Student: What is the target, and where does the binder sit?

Tutor: It is a Planktothricoides protein containing a putative carbohydrate-binding module associated with glycosyl hydrolase family 98. The site spans a short helix, strands and loops. The structures and binding changes discussed here are computed predictions, not experimental observations.

Student: The target sequence is: MGMLSAMLGTAMPPAAQAQRPIYLRDLECLIVWHSGWPFSSGADISIGRELYTSIMSTNPVGITCRLPGGPGTVEMQYGIPDGSKQPPAIIQVYVDGSEVARHEGESGKINTFLVDVSNGRSLAIDINCSRKENCSSNYHFLRFHLNPGASSPGS

The starting binder, a nanobody, is: QVQLVESGGGSVQAGGSLRLSCAASGVTIKDMIMGWFRQAPGKQREFVAAISDIGGSTYYADSVKGRFTITRDNAKNTMYLQMDSLKPEDTAVYYCNAMGLFVSRGMSDYWGQGTQVTVSS

A model of the two together, with the target as the first chain:
Amino acid sequence: MGMLSAMLGTAMPPAAQAQRPIYLRDLECLIVWHSGWPFSSGADISIGRELYTSIMSTNPVGITCRLPGGPGTVEMQYGIPDGSKQPPAIIQVYVDGSEVARHEGESGKINTFLVDVSNGRSLAIDINCSRKENCSSNYHFLRFHLNPGASSPGS
Amino acid sequence: QVQLVESGGGSVQAGGSLRLSCAASGVTIKDMIMGWFRQAPGKQREFVAAISDIGGSTYYADSVKGRFTITRDNAKNTMYLQMDSLKPEDTAVYYCNAMGLFVSRGMSDYWGQGTQVTVSS
Repeated sequence: MGMLSAMLGTAMPPAAQAQRPIYLRDLECLIVWHSGWPFSSGADISIGRELYTSIMSTNPVGITCRLPGGPGTVEMQYGIPDGSKQPPAIIQVYVDGSEVARHEGESGKINTFLVDVSNGRSLAIDINCSRKENCSSNYHFLRFHLNPGASSPGS
Repeated sequence: QVQLVESGGGSVQAGGSLRLSCAASGVTIKDMIMGWFRQAPGKQREFVAAISDIGGSTYYADSVKGRFTITRDNAKNTMYLQMDSLKPEDTAVYYCNAMGLFVSRGMSDYWGQGTQVTVSS
């Protein structure tokens, strides 16, 4: 049974998921505009009556980042704390200067936004309030990273 | 290396004024997002004000709008916070803060050691 032995002797392929995420703090990102203080540390927060620990929070902000190349997906997952009157965000994503995706969020839930950025060299992300009123609070992110592709084993 | 040194804190009666200074070395404040945060005992650190050249703008927390003014003197590499109409609720340690425009691995975010402001009724 040489086929079974050969399979046991080879490196195990990675799971269907990308290897290790690259957090946006680990990309080369330039802040190109901001409202207030653009990035703050995470906190324990209630969203939709469930407790979460955010990894960071943002005010409205625009960033432009260098992409490492190859296949990849940007994942953003955020919410607004219960009791806040802050409007949901509008998040726009650009690859090599062209808008490739846009997400309008909802209050009272976790918002998840996935964007294919494969083979781009530059990534820009604009996070804005969907309304002017009460637009001054932080958006709390649970995920904000690049998944560089499922076929790249690592770690 | 980057150093941020706050000064100008002290005790003052309610309704009074103080001016905080933040002298920077190792960075050029014109190229940074500069800001003030404060922390009262038993509370989380909170944003007070920010100034940057991105859009030429100043920003204030709602609790201090109209009473506090953030400015900078790029020739002296120094940022200021003018605090007028002070209230007991403004009592806190005030921190100078600098964030680089280049958000990358490692700390792009620098903090001073803080200066105490105490407002008596």

Both are numbered sequentially, without an antibody numbering scheme. For the first step, do leucine in place of the binder's Tyr59 and glutamate in place of Ser104 improve binding?

Tutor: No, a large regression is predicted. Tyr59, in CDR2, hydrogen-bonds to the backbone of target His34 and lies against His34, Ser35 and Gly36, while Ser104 in CDR3 only grazes the target. The variant has no reliable pose. Leucine cannot make that hydrogen bond, but either mutation could be responsible.

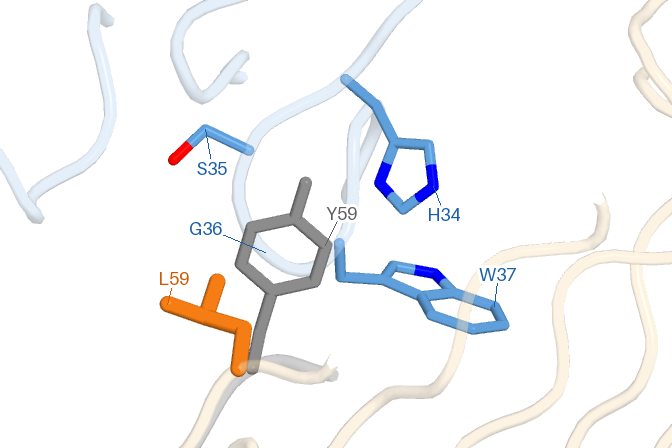
Leucine replacing Tyr59, overlaid on the baseline pose near target His34 to Trp37, with the old side chain gray, the new orange and target residues blue. Each close-up shows one of several predicted models, with close polar atoms joined by dashes; the discussion ignores those that don't recur across predictions.

Student: What is your verdict on valine in place of Phe102 in CDR3: help, hindrance or neither?

Tutor: Neither, by prediction. Phenylalanine rests on target Leu30, whereas valine meets Glu28, and binder Arg105 gains a salt bridge to target Asp26. The ring seems dispensable, but the starting design remains the baseline.

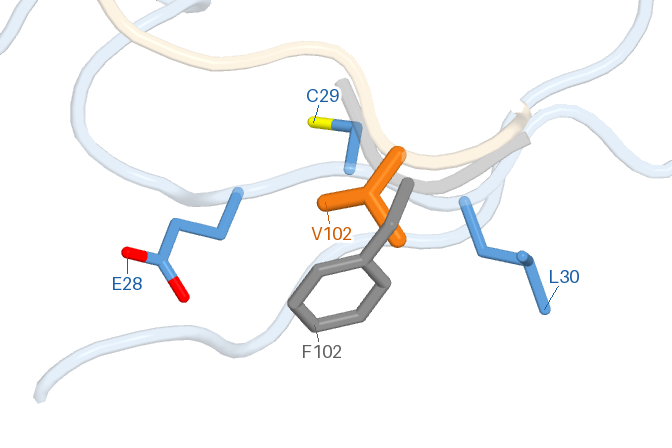
Valine replacing Phe102, beside target Glu28, Cys29 and Leu30.

Student: Are leucine in place of Met99 and serine in place of Phe102 a downgrade?

Tutor: Yes, a predicted downgrade. Met99 in CDR3 touches target Trp37, Pro38 and Phe39; the branched leucine trades Phe39 for Ile31. Serine hardly reaches Leu30. Binder Val103 also loses target Ile31, though Met107 gains Leu24. Thinner hydrophobic packing may be the cost, but the two mutations cannot be separated.

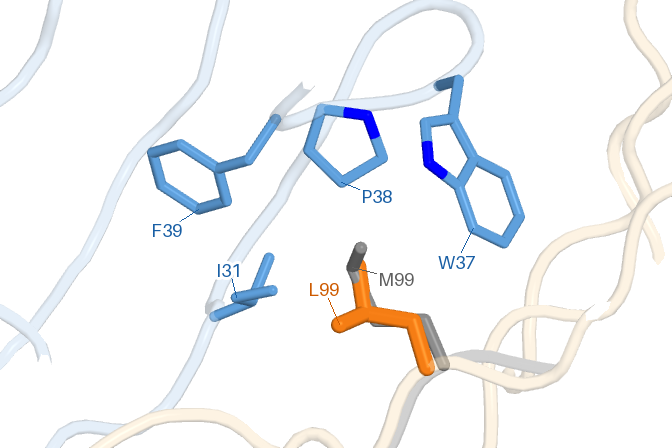
Leucine replacing Met99, among target Ile31, Trp37, Pro38 and Phe39.

Student: Could tyrosine in place of Gly100 and leucine in place of Val103 give a tighter hold?

Tutor: Yes, the modelled hold is tighter, and this becomes the baseline. Leucine keeps valine's backbone hydrogen bond to target Cys29 and its packing against Cys29 and Ile31, and reaches Leu24 and Phe39 too. Binder Met107 gains target Leu24, while Ile54 loses His34. Tyr100, like glycine, only brushes Ile31. The longer leucine plausibly fills a hydrophobic patch better, though credit belongs to the pair.

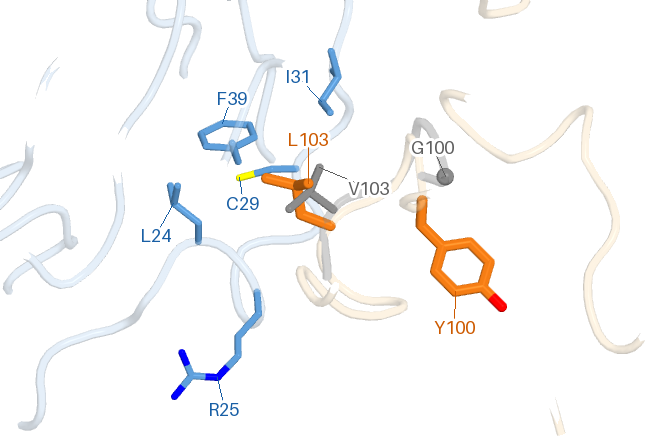
Leucine replacing Val103 and tyrosine replacing Gly100, with target Leu24, Cys29, Ile31 and Phe39.

Student: Are threonine in place of Ser52 and phenylalanine in place of Tyr59 favourable or unfavourable?

Tutor: Strongly unfavourable, as computed. Both CDR2 positions keep their packing on target His34, and binder Ala50 gains Trp37, but two hydrogen bonds to His34 disappear. Phenylalanine lacks tyrosine's hydroxyl, and threonine's extra methyl may misdirect its own. Packing alone seems a poor substitute.

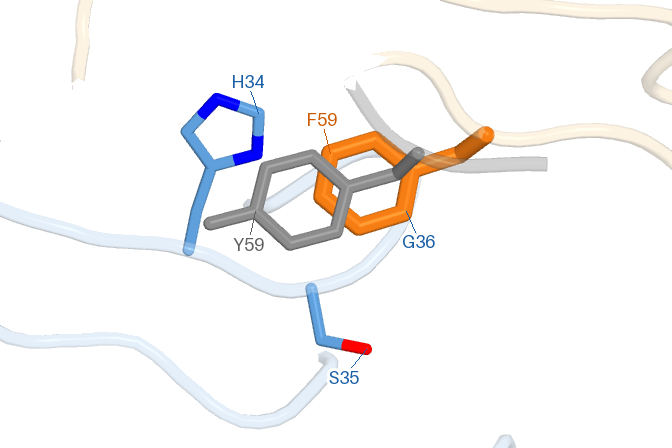
Phenylalanine replacing Tyr59, beside target His34, Ser35 and Gly36.

Student: Could alanine in place of Ser52 and histidine in place of Leu103 cost some grip?

Tutor: Yes, the predicted grip loosens greatly. Alanine cannot hydrogen-bond to target His34 and scarcely touches it. The more polar histidine keeps the backbone bond to Cys29 but none of leucine's packing. Binder Ile33 and Ile54 also lose target Ile31, and Ile54 loses Val32, so the disturbance is widespread.

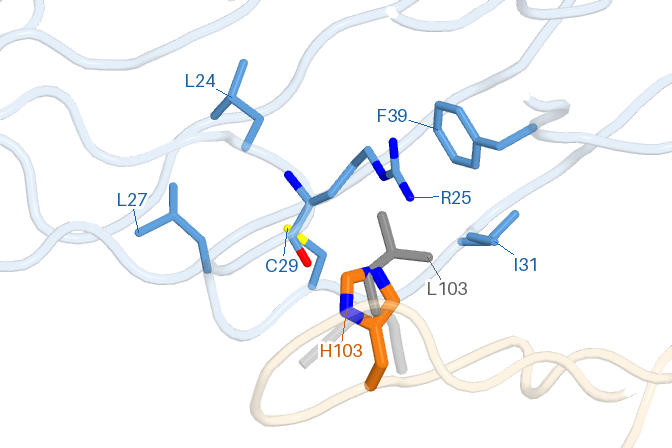
Histidine replacing Leu103, near target Leu24, Cys29, Ile31 and Phe39.

Student: Does isoleucine in place of Tyr100 improve binding?

Tutor: No, it is a predicted regression. Tyrosine's faint touch on target Ile31 gives way to no lasting contact, and binder Leu103 loses Ile31 too. Tyrosine may therefore act indirectly, supporting the shape of CDR3.

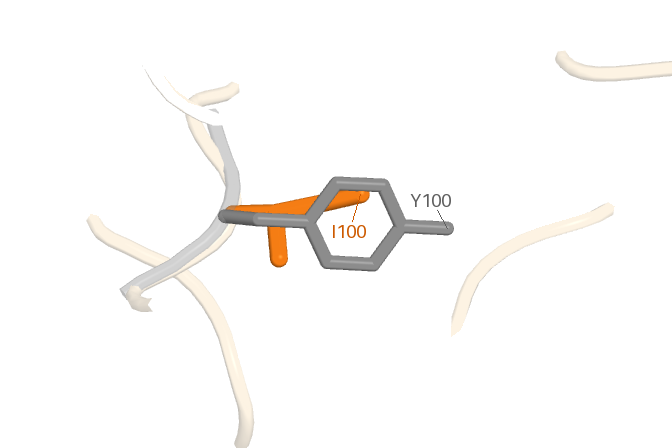
Isoleucine replacing Tyr100, with no target residue near enough to show.

Student: And arginine in place of Leu103: help, hindrance or neither?

Tutor: A major hindrance in the predictions. The backbone bond to target Cys29 survives, and binder Gly106 adds one to Arg25, but leucine's packing on Leu24, Cys29, Ile31 and Phe39 vanishes. A charged side chain probably suits this oily patch badly, and the extra bond does not compensate.

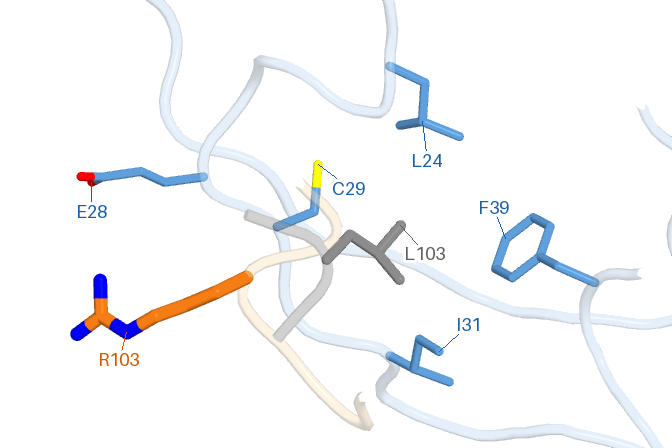
Arginine replacing Leu103, near target Leu24, Cys29, Ile31 and Phe39.

Student: Should aspartate in place of Ala98 and threonine in place of Leu103 count as a downgrade?

Tutor: Yes, a steep predicted downgrade, with no trustworthy pose from which to read contacts. Ala98 in CDR3 barely meets target Trp37. Aspartate may put a charge somewhere cramped, and the small, polar threonine may underfill leucine's patch; either could matter.

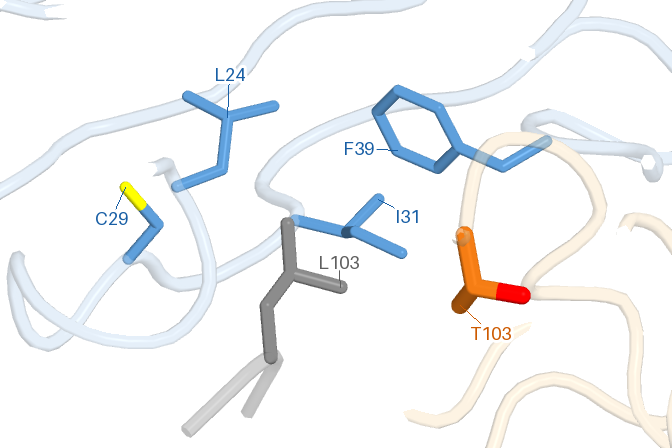
Threonine replacing Leu103, overlaid on the baseline pose near target Leu24, Cys29, Ile31 and Phe39.

Student: Could lysine in place of Tyr100 and glycine in place of Ser104 tighten the hold?

Tutor: No, the expected hold is far looser. Lysine loses tyrosine's slight contact with target Ile31. Glycine gains a backbone bond to Leu27, where serine only skims the target, but binder Leu103 loses Leu24 and Ile54 loses Ile31 and Val32. CDR3 may be rearranging at the expense of hydrophobic contact.

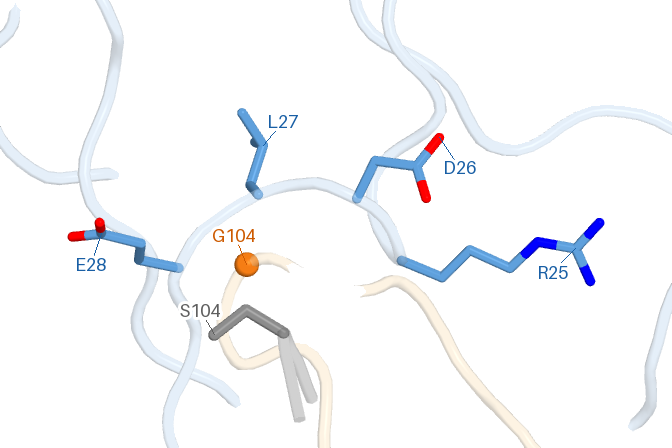
Glycine replacing Ser104, beside target Arg25, Asp26, Leu27 and Glu28.

Student: Are leucine in place of Ser52 and valine in place of Asp109 favourable?

Tutor: They are predicted to be very unfavourable, and no convincing pose emerges. In the baseline, Ser52 hydrogen-bonds to target His34, and Asp109 in CDR3 both touches and hydrogen-bonds to Trp37. Neither new side chain can form such bonds, a plausible cause.

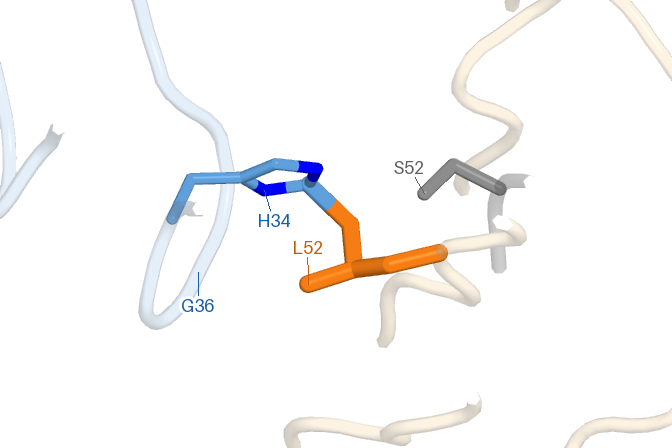
Leucine replacing Ser52, near target His34 and Gly36.

Student: Could aspartate in place of Phe102 cost some grip?

Tutor: No, the computed grip tightens, and this is the new baseline. Phenylalanine by now touches target Glu28, Cys29 and Leu30; aspartate touches only Leu30. Binder Ala50 gains target Trp37 and Ile54 gains Trp33, while Leu103 loses Leu24. These contacts do not clearly explain the gain. The position may be exposed enough to welcome a small, charged residue.

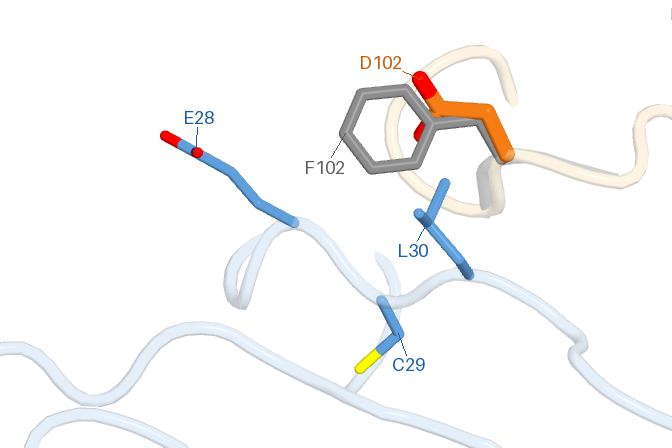
Aspartate replacing Phe102, beside target Glu28, Cys29 and Leu30.

Student: Do leucine in place of Gly35 and tyrosine in place of Asp109 represent an improvement?

Tutor: No, a severe regression is predicted, with no dependable pose. The binder's Gly35, in CDR1, lightly touches target Trp37, and Asp109 lies against it. Both replacements are much larger, so one or both may crowd the space the tryptophan occupies.

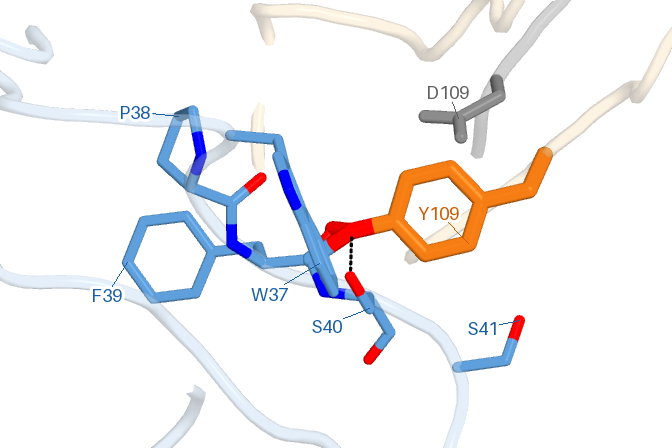
Tyrosine replacing Asp109, near target Trp37, Pro38 and Phe39.

Student: What is your verdict on tyrosine in place of the binder's Ile33?

Tutor: A large predicted hindrance. This CDR1 isoleucine nestles among target Ile31, His34, Trp37 and Pro38, and with tyrosine the pose becomes uncertain. So central a spot probably lacks room for a ring and its hydroxyl.

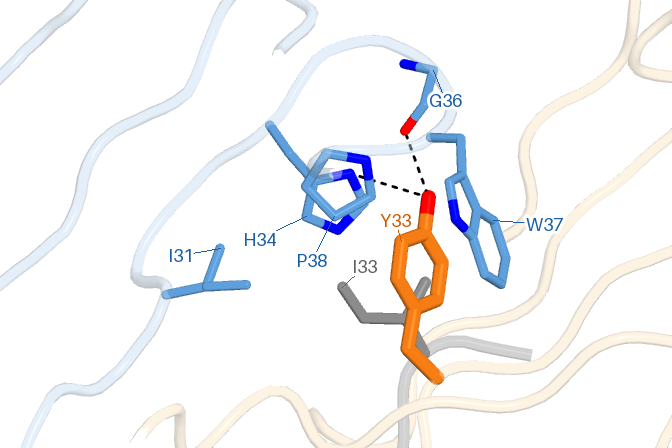
Tyrosine replacing binder Ile33, among target Ile31, His34, Trp37 and Pro38.

Student: Is leucine in place of Ile54 a downgrade?

Tutor: No, essentially a lateral move in the predictions. At this CDR2 position both residues lie against target Ile31, Val32 and Trp33. They are equally sized and hydrophobic, so branching seems to matter little here. The baseline keeps isoleucine.

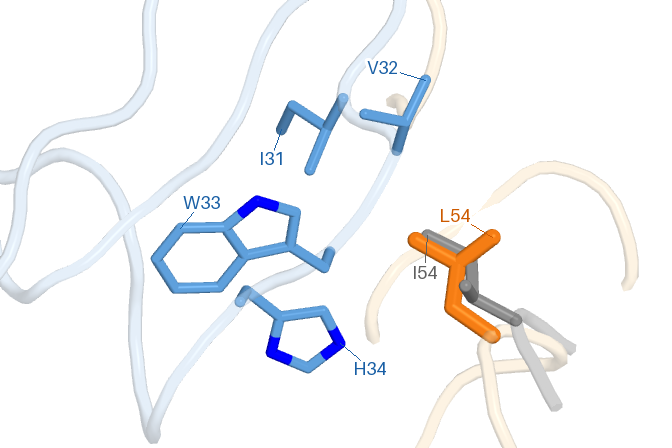
Leucine replacing Ile54, beside target Ile31, Val32, Trp33 and His34.

Student: Could arginine in place of Ile33 and phenylalanine in place of Leu103 give a tighter hold?

Tutor: No, the modelled hold is much looser, without a credible pose. Arginine brings length and charge to isoleucine's snug spot by target Trp37, and phenylalanine brings bulk where leucine meets Cys29, Ile31 and Phe39. Arginine could explain it alone, so phenylalanine's own effect stays unknown.

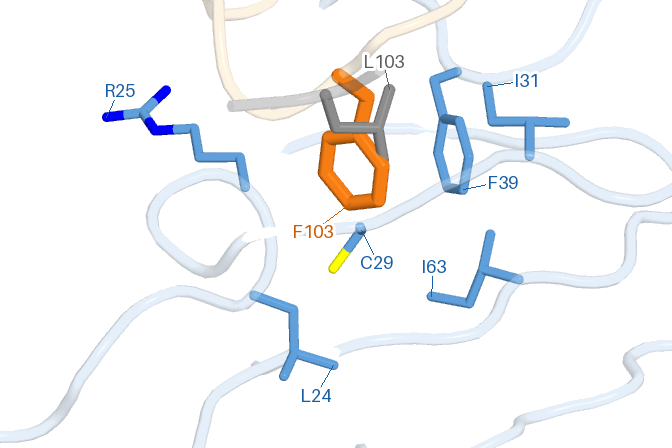
Phenylalanine replacing Leu103, near target Leu24, Cys29, Ile31, Phe39 and Ile63.

Student: Is valine in place of Ser52 favourable or unfavourable?

Tutor: Highly unfavourable, by prediction, and the binder has no settled pose. Valine adds bulk and removes the hydroxyl that bonds to target His34. This lone mutation shows Ser52 matters in itself. Since the threonine, alanine and leucine variants also fare poorly, a small, well-aimed hydroxyl is probably what suits it.

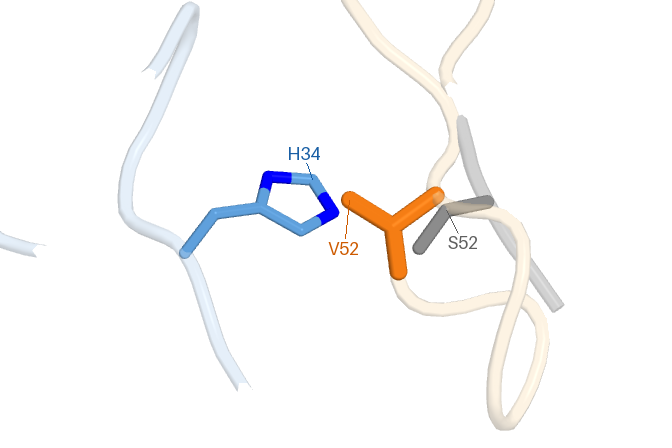
Valine replacing Ser52, overlaid on the baseline pose beside target His34.

Student: Could aspartate in place of Tyr100 cost some grip?

Tutor: Yes, the predicted grip loosens. Both residues merely brush target Ile31; binder Ala50 loses Trp37 while Ile54 regains His34. Direct contacts explain little, but the result again fits a supporting role for tyrosine.

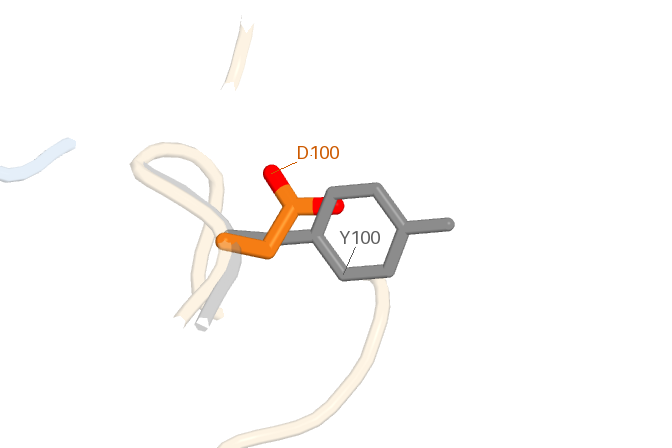
Aspartate replacing Tyr100, with no target residue near enough to show.

Student: Which design comes out best overall?

Tutor: The one carrying Tyr100, Asp102 and Leu103. It is predicted to bind far better than the start, with a confidently modelled interface. Its sequence is: QVQLVESGGGSVQAGGSLRLSCAASGVTIKDMIMGWFRQAPGKQREFVAAISDIGGSTYYADSVKGRFTITRDNAKNTMYLQMDSLKPEDTAVYYCNAMYLDLSRGMSDYWGQGTQVTVSS

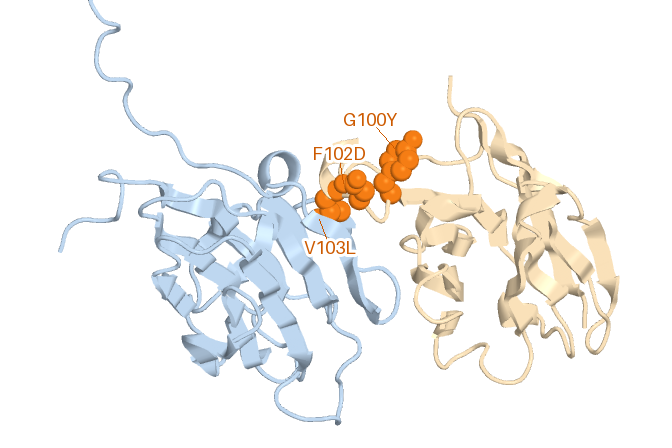
The final complex, with the target pale blue, the binder pale orange and side chains that differ from the start as orange spheres.

Student: So what does this target want from a binder?

Tutor: The predictions favour a close, mostly hydrophobic cradle for target Trp37, formed by binder Ile33, Phe37, Phe47, Ala50, Asn97, Met99 and Asp109, though of these only Ile33 is tested alone. Target His34 is best met by the hydroxyls of Ser52 and Tyr59. Binder residues 101 and 103 pair through their backbones with target Ile31 and Cys29, and leucine at 103 covers the hydrophobic patch of Cys29, Ile31 and Phe39. Position 54 accepts isoleucine or leucine, 100 prefers tyrosine despite little contact, and 102 does better with aspartate than with an aromatic ring.

They argue against extra bulk around Trp37, polar or charged side chains at 103, and losing the hydrogen bonds to His34.